Engineer: One leucine on a target helix has four binder side chains gathered around it. The target is a thiamine pyrophosphate-binding protein from Streptosporangium, possibly just one domain of it.

Target sequence: MDVIAARETERTPVLAEEVFAAGYDFITGVPDSHLAGFLSGLAEHPRAADRYLPGTREDNCVALAAGAYLAGATPLVFMKSAGLGTCVDALTSLALVYRVPLVLMVSWAGHDGRDVPHHNVIGGPAPAVLDALGIPVLRCRLADPAQVAERLRAALRTARSSRIPVAVLCAPEGA

Starting minibinder sequence: RRRRRRRSERLGGFSEKQLEVLEELLEAIDEAIDEHGIVAAYAAFANEVLSVFDELEEIEEEEQ

Backbone model:
Amino acid sequence: MDVIAARETERTPVLAEEVFAAGYDFITGVPDSHLAGFLSGLAEHPRAADRYLPGTREDNCVALAAGAYLAGATPLVFMKSAGLGTCVDALTSLALVYRVPLVLMVSWAGHDGRDVPHHNVIGGPAPAVLDALGIPVLRCRLADPAQVAERLRAALRTARSSRIPVAVLCAPEGA
Amino acid sequence: RRRRRRRSERLGGFSEKQLEVLEELLEAIDEAIDEHGIVAAYAAFANEVLSVFDELEEIEEEEQ
């Protein structure tokens, strides 16, 4: 009987397992409340102790991930969409210039106007900001972990084949 | 060994001066990874990684 196994593949801990299974082996970023389900499952995952290093500034996390990539890792960087503003320099002068295929997992705060005012100003234009930087965007919903996992696999393939950063823009749970 | 092979494939876009800076850092990180694991290594060297990218930019500007 596979009913229990099927239900477990739809839970937050399953997303952390899928991230490692996709080949991501160094995870960094700035924690965000919209990503709490993913991050909670990640913190409980057996591999997190040696694979997960949260940071305090989004731009520093992008730069650290670029260094990890050059050292041979396959990094994932998570953040809220408001953090993209701090990352413009690192994404352009490091990742795009040196063709570093980073994948950004971005929670899309304010995408429908149901967040705090400053998140709504910055979060709503996140796709346009990424497009202006030349960063391809894949979209998903955090309420659908299988979709998130599929997008993260696709983003890694796209980033590596094109040698550019790629963003996965995730609509918050409850949207 | 797999990490070192992936690393060499990834360094093709840097100048000789930039590679000198990068290789010193990456060698230190590599030793730390082997001894303590990935997270401990990057936690120990985070500031150095950030500083190296600033230096790469300076070298790029000088070579322009």
């Amino acid at each position: 009987m596979d009913v229990i196994a099927a239900r477990e593949t739809e839970r937050t801990p399953v997303l952390a397992e899928e991230v490692f299974a996709a080949g991501y082996d160094f995870i960094t970023g700035v924690p965000d409340s919209h990503l709490a389900g993913f991050l909670s499952g990640l913190a409980e995952h057996p591999r997190a102790a040696d694979r997960y290093l949260p940071g305090t500034r989004e731009d520093n996390c992008v730069a650290l991930a670029a260094g990890a990539y050059l050292a041979g890792a396959t990094p994932l960087v998570f953040m809220k969409s408001a953090g993209l503003g701090t990352c413009v320099d690192a994404l352009t002068s490091l990742a795009l210039v040196y063709r570093v295929p980073l994948v950004l997992m971005v929670s899309w705060a304010g995408h429908d106007g149901r967040d705090v005012p400053h998140h709504n100003v910055i979060g709503g234009p996140a796709p346009a900001v990424l497009d202006a930087l030349g960063i391809p965007v894949l979209r998903c919903r955090l309420a659908d972990p299988a979709q998130v996992a599929e997008r993260l696999r696709a983003a890694l393939r796209t980033a590596r084949s094109s040698r550019i950063p790629v963003a996965v823009l995730c609509a918050p749970e409850g949207a | 060994r797999r990490r070192r092979r992936r690393r060499s494939e990834r360094l093709g876009g840097f100048s000789e001066k930039q590679l000198e800076v990068l290789e010193e850092l990456l060698e230190a990180i590599d030793e730390a990874i082997d001894e303590h694991g990935i997270v401990a290594a990057y936690a120990a060297f985070a500031n150095e990684v950030l500083s190296v990218f600033d230096e790469l930019e300076e070298i790029e500007e000088e070579e322009q």

Analyst: That leucine is the target's L70, surrounded by the binder's L11, F14, L26 and F53. All structures and binding changes here are computed predictions, with nothing measured at the bench.

Engineer: Take Y42K, in the binder's third helix. The tyrosine rests against the target's F26, L64 and A68.

Analyst: It is predicted to be very harmful, and the variant has no reliable bound position. Lysine probably cannot replace a broad ring on this hydrophobic patch, where its charge would be poorly solvated.

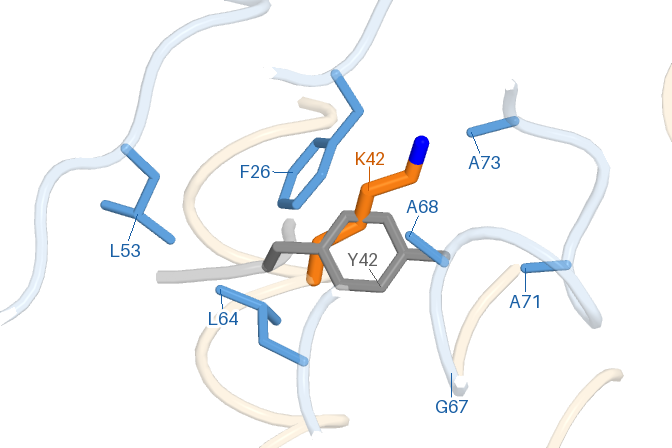
Y42K near target F26, L64 and A68, with the old side chain gray, the new one orange and target residues blue. Dashes in these pictures mark polar contacts in a single prediction; only those that persist from model to model count as bonds in the text.

Engineer: What about R10E, in the first helix? The arginine hydrogen-bonds to the target backbone at Y69 and A73 and lies against Y69 and G72, though it sits near the target's positive R160.

Analyst: The prediction is harmful. E10 keeps none of that, making only a backbone hydrogen bond to target R163, while binder R7 shifts toward Y69 and G72. Glutamate cannot donate hydrogen bonds to backbone carbonyls, which likely outweighs any relief from charge repulsion.

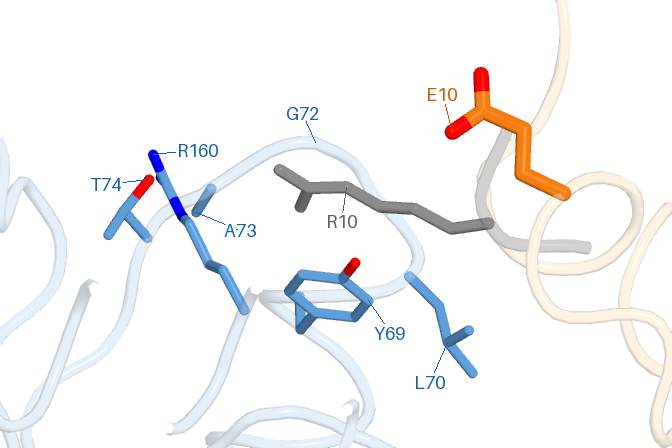
R10E beside target Y69, G72, A73 and R160.

Engineer: And V39N? This third-helix valine lies along the target from D50 to L53.

Analyst: That is also predicted to be harmful. Asparagine hydrogen-bonds to the target backbone at A49 and Y52 but stops packing against Y52 and L53, and binder I38 leaves target F26. The new bonds apparently do not repay the lost nonpolar contact.

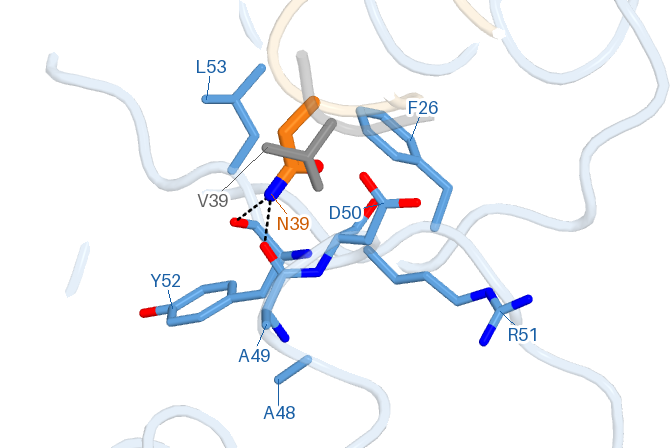
V39N beside target A49 through L53.

Engineer: How about L11F with L26I? Loop residue L11 touches target L70, and L26, in the second helix, touches L70 and A71.

Analyst: Together they are predicted to be harmful, with no dependable pose to inspect. Both stay hydrophobic, so shape may matter around L70, but either could be responsible.

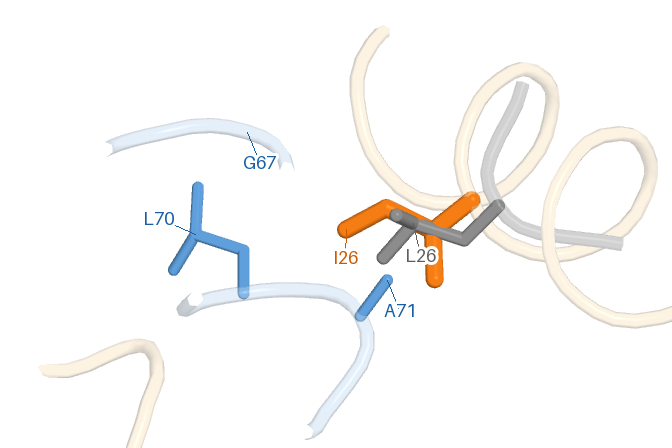
L26I near target G67, L70 and A71.

Engineer: Consider R7V with V39H. R7, in the first helix, leans on target A71, and V39 covers target D50 to L53.

Analyst: This pair is predicted to be severely harmful, and the binder's placement becomes uncertain. Valine may lack arginine's reach, or histidine's ring may fit poorly. The two effects cannot be separated.

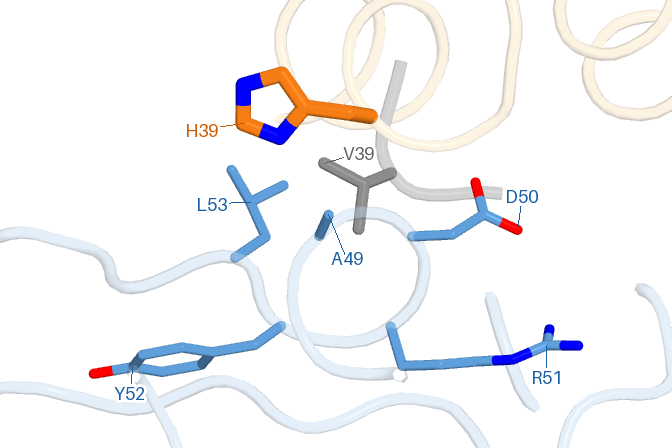
V39H, laid onto the earlier design's pose, beside target D50 through L53.

Engineer: What does Q18W do? That second-helix glutamine hydrogen-bonds to target Y98.

Analyst: On its own it is predicted to be very harmful, leaving no trustworthy pose. A bulky indole plausibly disrupts the hydrogen bond and crowds the tyrosine.

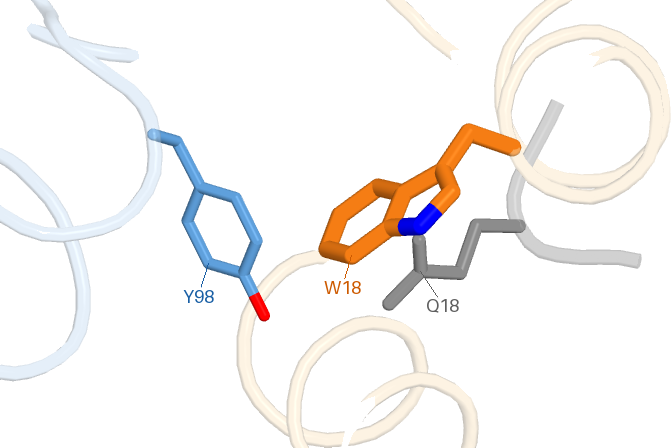
Q18W beside target Y98.

Engineer: Target Y98 also hydrogen-bonds to E60, late in the binder's third helix. What about E60R?

Analyst: It is predicted to be helpful, and the variant becomes the current lead. R60 only grazes target S93, V97 and Y98. Elsewhere, binder R10 reaches target L70, and binder Y42 gains packing and a backbone hydrogen bond at target G67. The benefit may be indirect, perhaps through easing repulsion in the binder's very acidic tail.

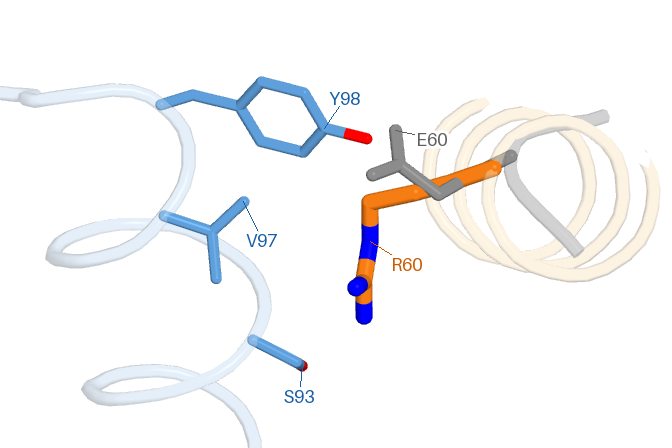
E60R near target S93, V97 and Y98.

Engineer: Take R6K, in the first helix. R6 starts out salt-bridged to target D25, but has no consistent contact in the current lead.

Analyst: The swap is predicted to be harmless, without any gain, so R6 stays. Lysine brushes target G72, and binder R10 slips off L70. Keeping the charge at a loosely engaged position probably changes little.

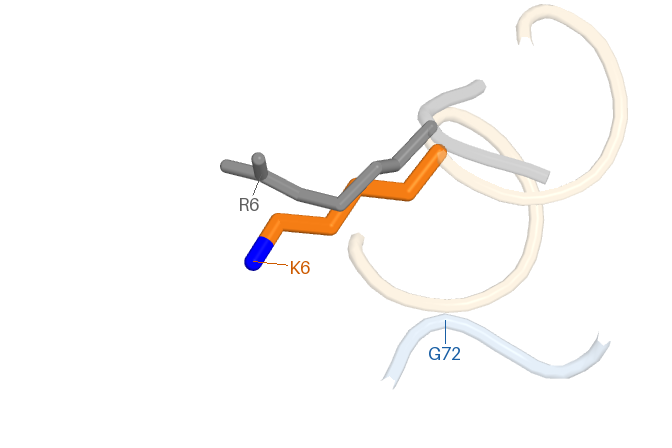
R6K near target G72.

Engineer: And R10Q? Here the arginine hydrogen-bonds to the target backbone at Y69 and A73 and touches Y69, L70 and G72.

Analyst: Glutamine is predicted to be harmful, retaining only the packing against Y69. With the glutamate result, this suggests that the position needs arginine's length and multiple hydrogen-bond donors.

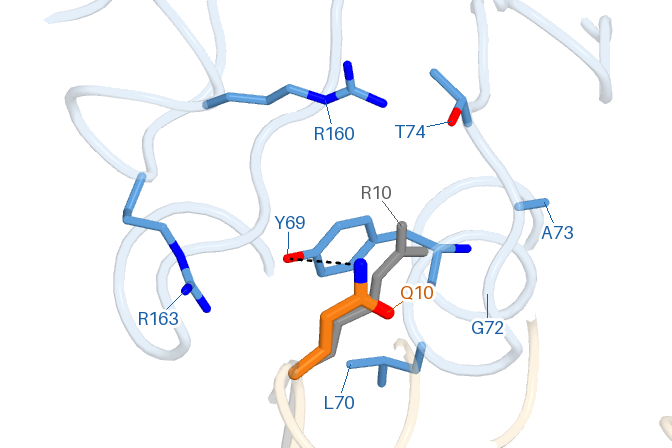
R10Q beside target Y69, L70, G72 and A73.

Engineer: How about E9G with V39K? E9, in the first helix, just skims target R163, while V39 still sits against target D50 to L53.

Analyst: The combination is predicted to be very helpful, and it is the new current lead. G9 still only skims R163. K39 packs against target D50, Y52 and L53 and adds backbone hydrogen bonding with D50. Binder R7 gains target L70, while R10 loses it and Y42 loses G67. Lysine's flexible carbon chain may preserve packing that asparagine gives up, but the credit belongs to the pair.

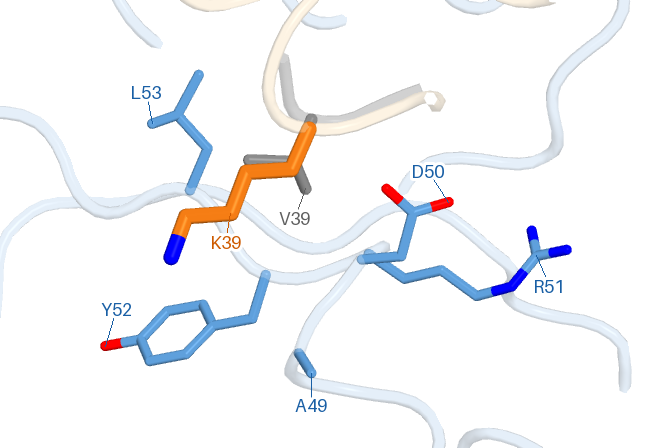
V39K beside target D50, Y52 and L53.

Engineer: Consider R7L with K39H. R7 now touches target L70 and A71, and K39 has those contacts with D50, Y52 and L53.

Analyst: They are predicted to be strongly harmful, and no convincing pose emerges. Again R7 is lost just as histidine arrives at 39, so the cause remains ambiguous.

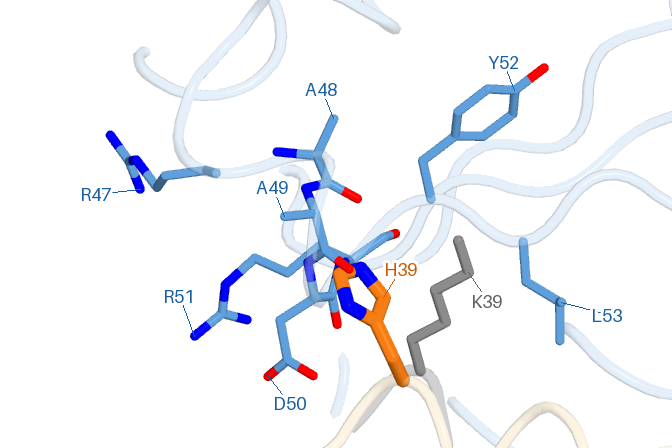
K39H, laid onto the earlier design's pose, beside target D50 through L53.

Engineer: What about E48K with V49I, both in the third helix? E48 has no regular target contact, and V49 meets target L64.

Analyst: These are predicted to be helpful, and both join the current lead. K48 stays clear of the target and I49 still meets L64, so the contacts do not explain the gain. An extra methyl group might fit more snugly, or lysine might temper the helix's negative charge.

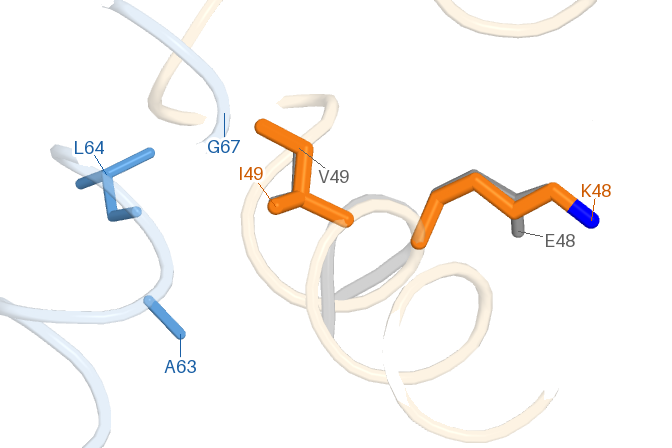
V49I and E48K, with target A63, L64 and G67.

Engineer: And G12E with N47S? Neither binder residue, one in the first loop and one in the third helix, holds a target contact.

Analyst: Both together are predicted to be harmless, and the current lead stands. E12 brushes target R163, binder G9 forms a backbone hydrogen bond to it, and S47 stays unengaged. Such peripheral contacts seem to add little.

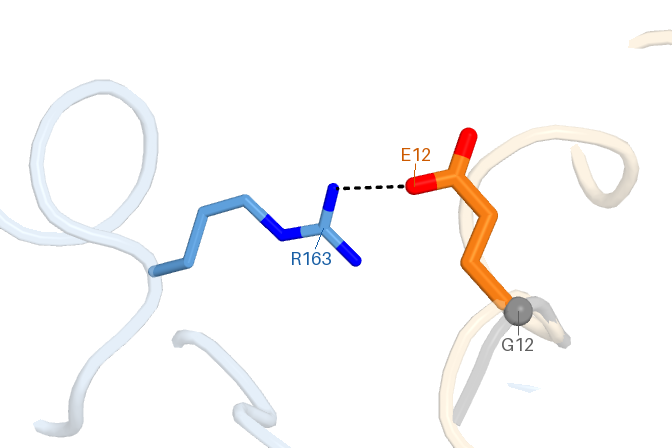
G12E near target R163.

Engineer: Take L11A with I38Q. L11 rests on target L70. I38, in the third helix, touches target D50 and makes a backbone hydrogen bond to it.

Analyst: The predicted effect is very harmful. A11 makes only glancing contacts around L70. Q38 hydrogen-bonds to the target backbone at D25 and D50 and touches F26. Binder K39 gains a bond to the target's Y52 backbone, and binder Y42 trades target L64 for A71. The new polar contacts may not offset weaker hydrophobic packing, though neither mutation is isolated.

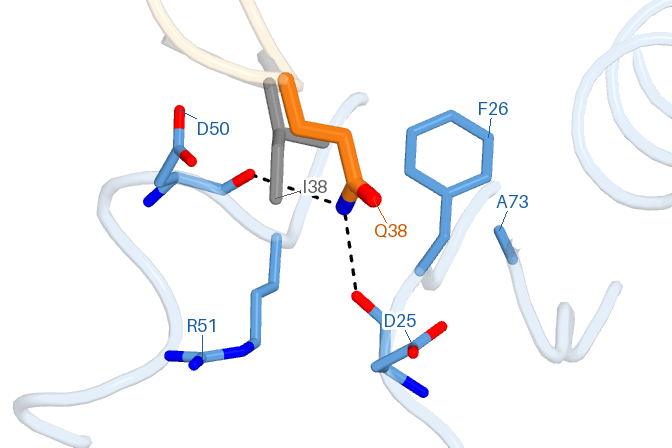
I38Q near target D25, F26 and D50.

Engineer: What do A46V and L50A do? In the binder's third helix, A46 grazes target L64 and L50 lies against target N60.

Analyst: As a pair they are predicted to be highly harmful. V46 packs against L64 and binder I38 regains target F26, but A50 loses touch with the target. Alanine may leave a gap, or the branched valine may strain the helix or crowd the interface.

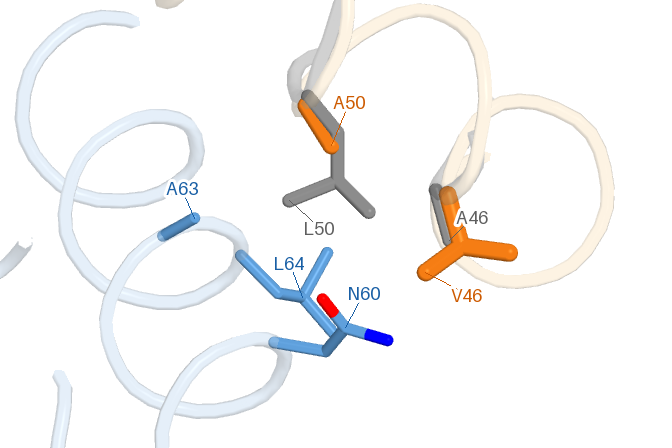
L50A and A46V near target N60, A63 and L64.

Engineer: How about R2A with G13F? R2, near the binder's start, has no stable contact, and loop residue G13 lightly touches target Y98.

Analyst: Harmless is the prediction, and neither is kept. A2 remains free, while F13 settles against target Y98 and R99. Extra packing at this rim apparently brings no net benefit.

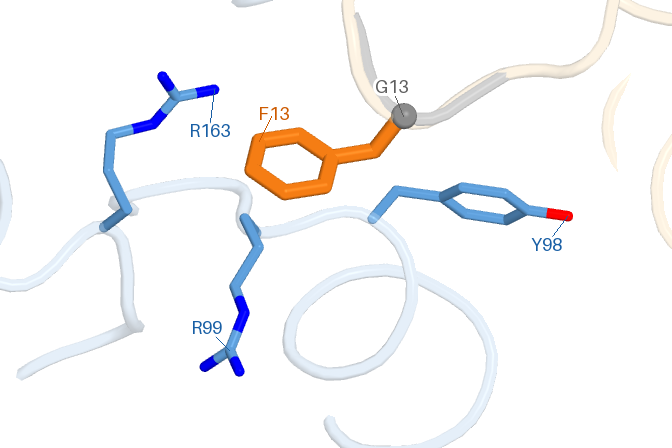
G13F beside target Y98 and R99.

Engineer: And R5E with L50N? R5, in the first helix, makes no lasting contact, while binder L50 touches target N60.

Analyst: This variant is predicted to be harmless too, leaving the current lead unchanged. E5 stays unengaged, and N50 only brushes target N60 and A63. So leucine seems dispensable at 50, and the earlier loss may reflect alanine's smallness or A46V.

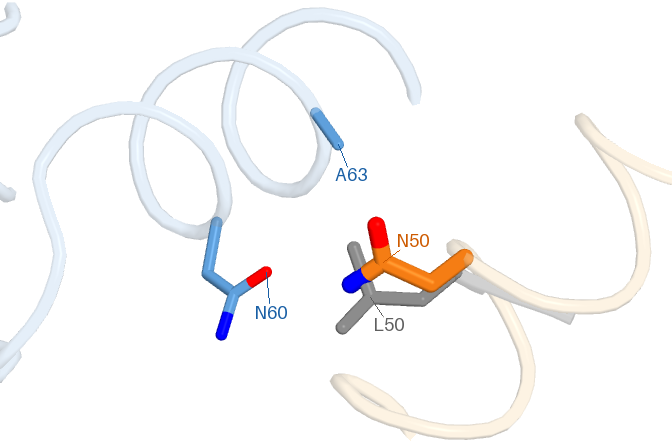
L50N near target N60 and A63.

Engineer: Consider I29Y with Y42K. I29, in the second helix, skims target A71, and Y42 covers target F26, L64 and A68.

Analyst: They are predicted to be very harmful, with no credible bound arrangement. Y42K has that effect alone in the starting design, so it is the likely cause, and a new tyrosine at 29 does not rescue it.

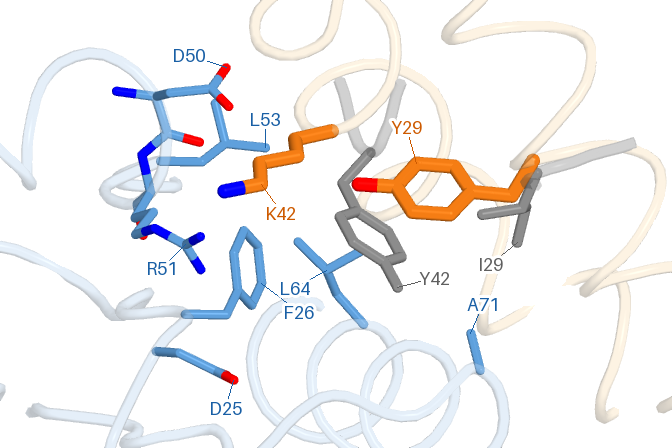
Y42K and I29Y, laid onto the earlier design's pose, near target F26, L64 and A71.

Engineer: What about Q18I with I49W? Q18 hydrogen-bonds to target Y98, and I49 sits against target L64.

Analyst: The pair is predicted to be severely harmful. I18 loses the hydrogen bond and scarcely reaches Y98. W49 touches target L64 and G67, and binder L56 gains Y98, but binder L26 comes off target L70 and binder F53 off A66 and G67. The tryptophan may wedge the helices apart, although the missing bond could matter as well.

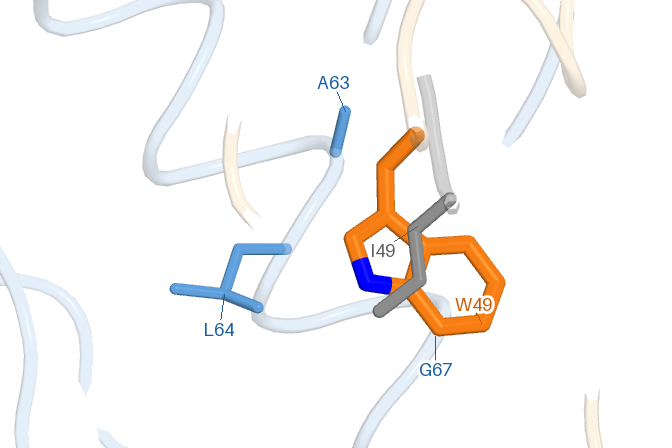
I49W beside target A63, L64 and G67.

Engineer: Which design comes out best overall?

Analyst: The one carrying E60R, E9G, V39K, E48K and V49I. It is predicted to bind far better than the start, and its interface is modelled with confidence.

Final sequence: RRRRRRRSGRLGGFSEKQLEVLEELLEAIDEAIDEHGIKAAYAAFANKILSVFDELEEIREEEQ

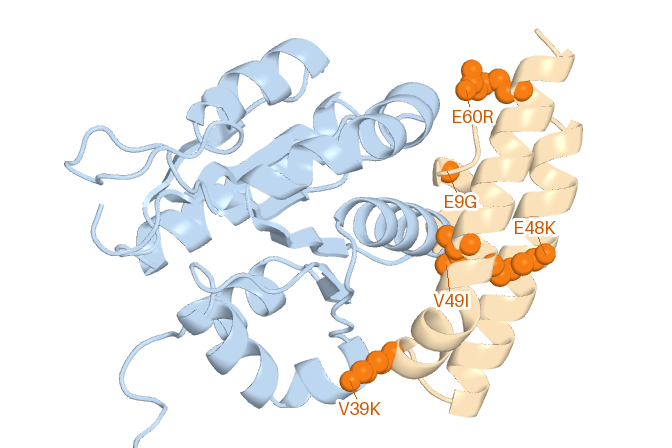
The final complex, with the target pale blue, the binder pale orange and side chains that differ from the start as orange spheres.

Engineer: So what does this target want from a binder?

Analyst: The predictions favor a close hydrophobic fit over the target helix bearing L64 and L70. Binder Y42 supplies a ring for target F26, L64 and A68, with medium-sized I49 beside L64. Binder L11, F14, L22, L26, F53 and the stem of R7 enclose L70.

Around that core, they favor arginine at binder position 10 for the target backbone at Y69 and A73, and glutamine at 18 for target Y98. Arginine is preferred to glutamate at 60. Lysine at 39, alongside G9, suits the target's D50 to L53 stretch.

They disfavor lysine at 42, glutamate or glutamine at 10, tryptophan at 18 and asparagine at 39. Histidine at 39, tryptophan at 49 and replacements of R7 or L11 are suspect, though seen only in pairs. Added contacts at the rim are not expected to help much, and extra hydrogen bonds seem a poor trade for core packing.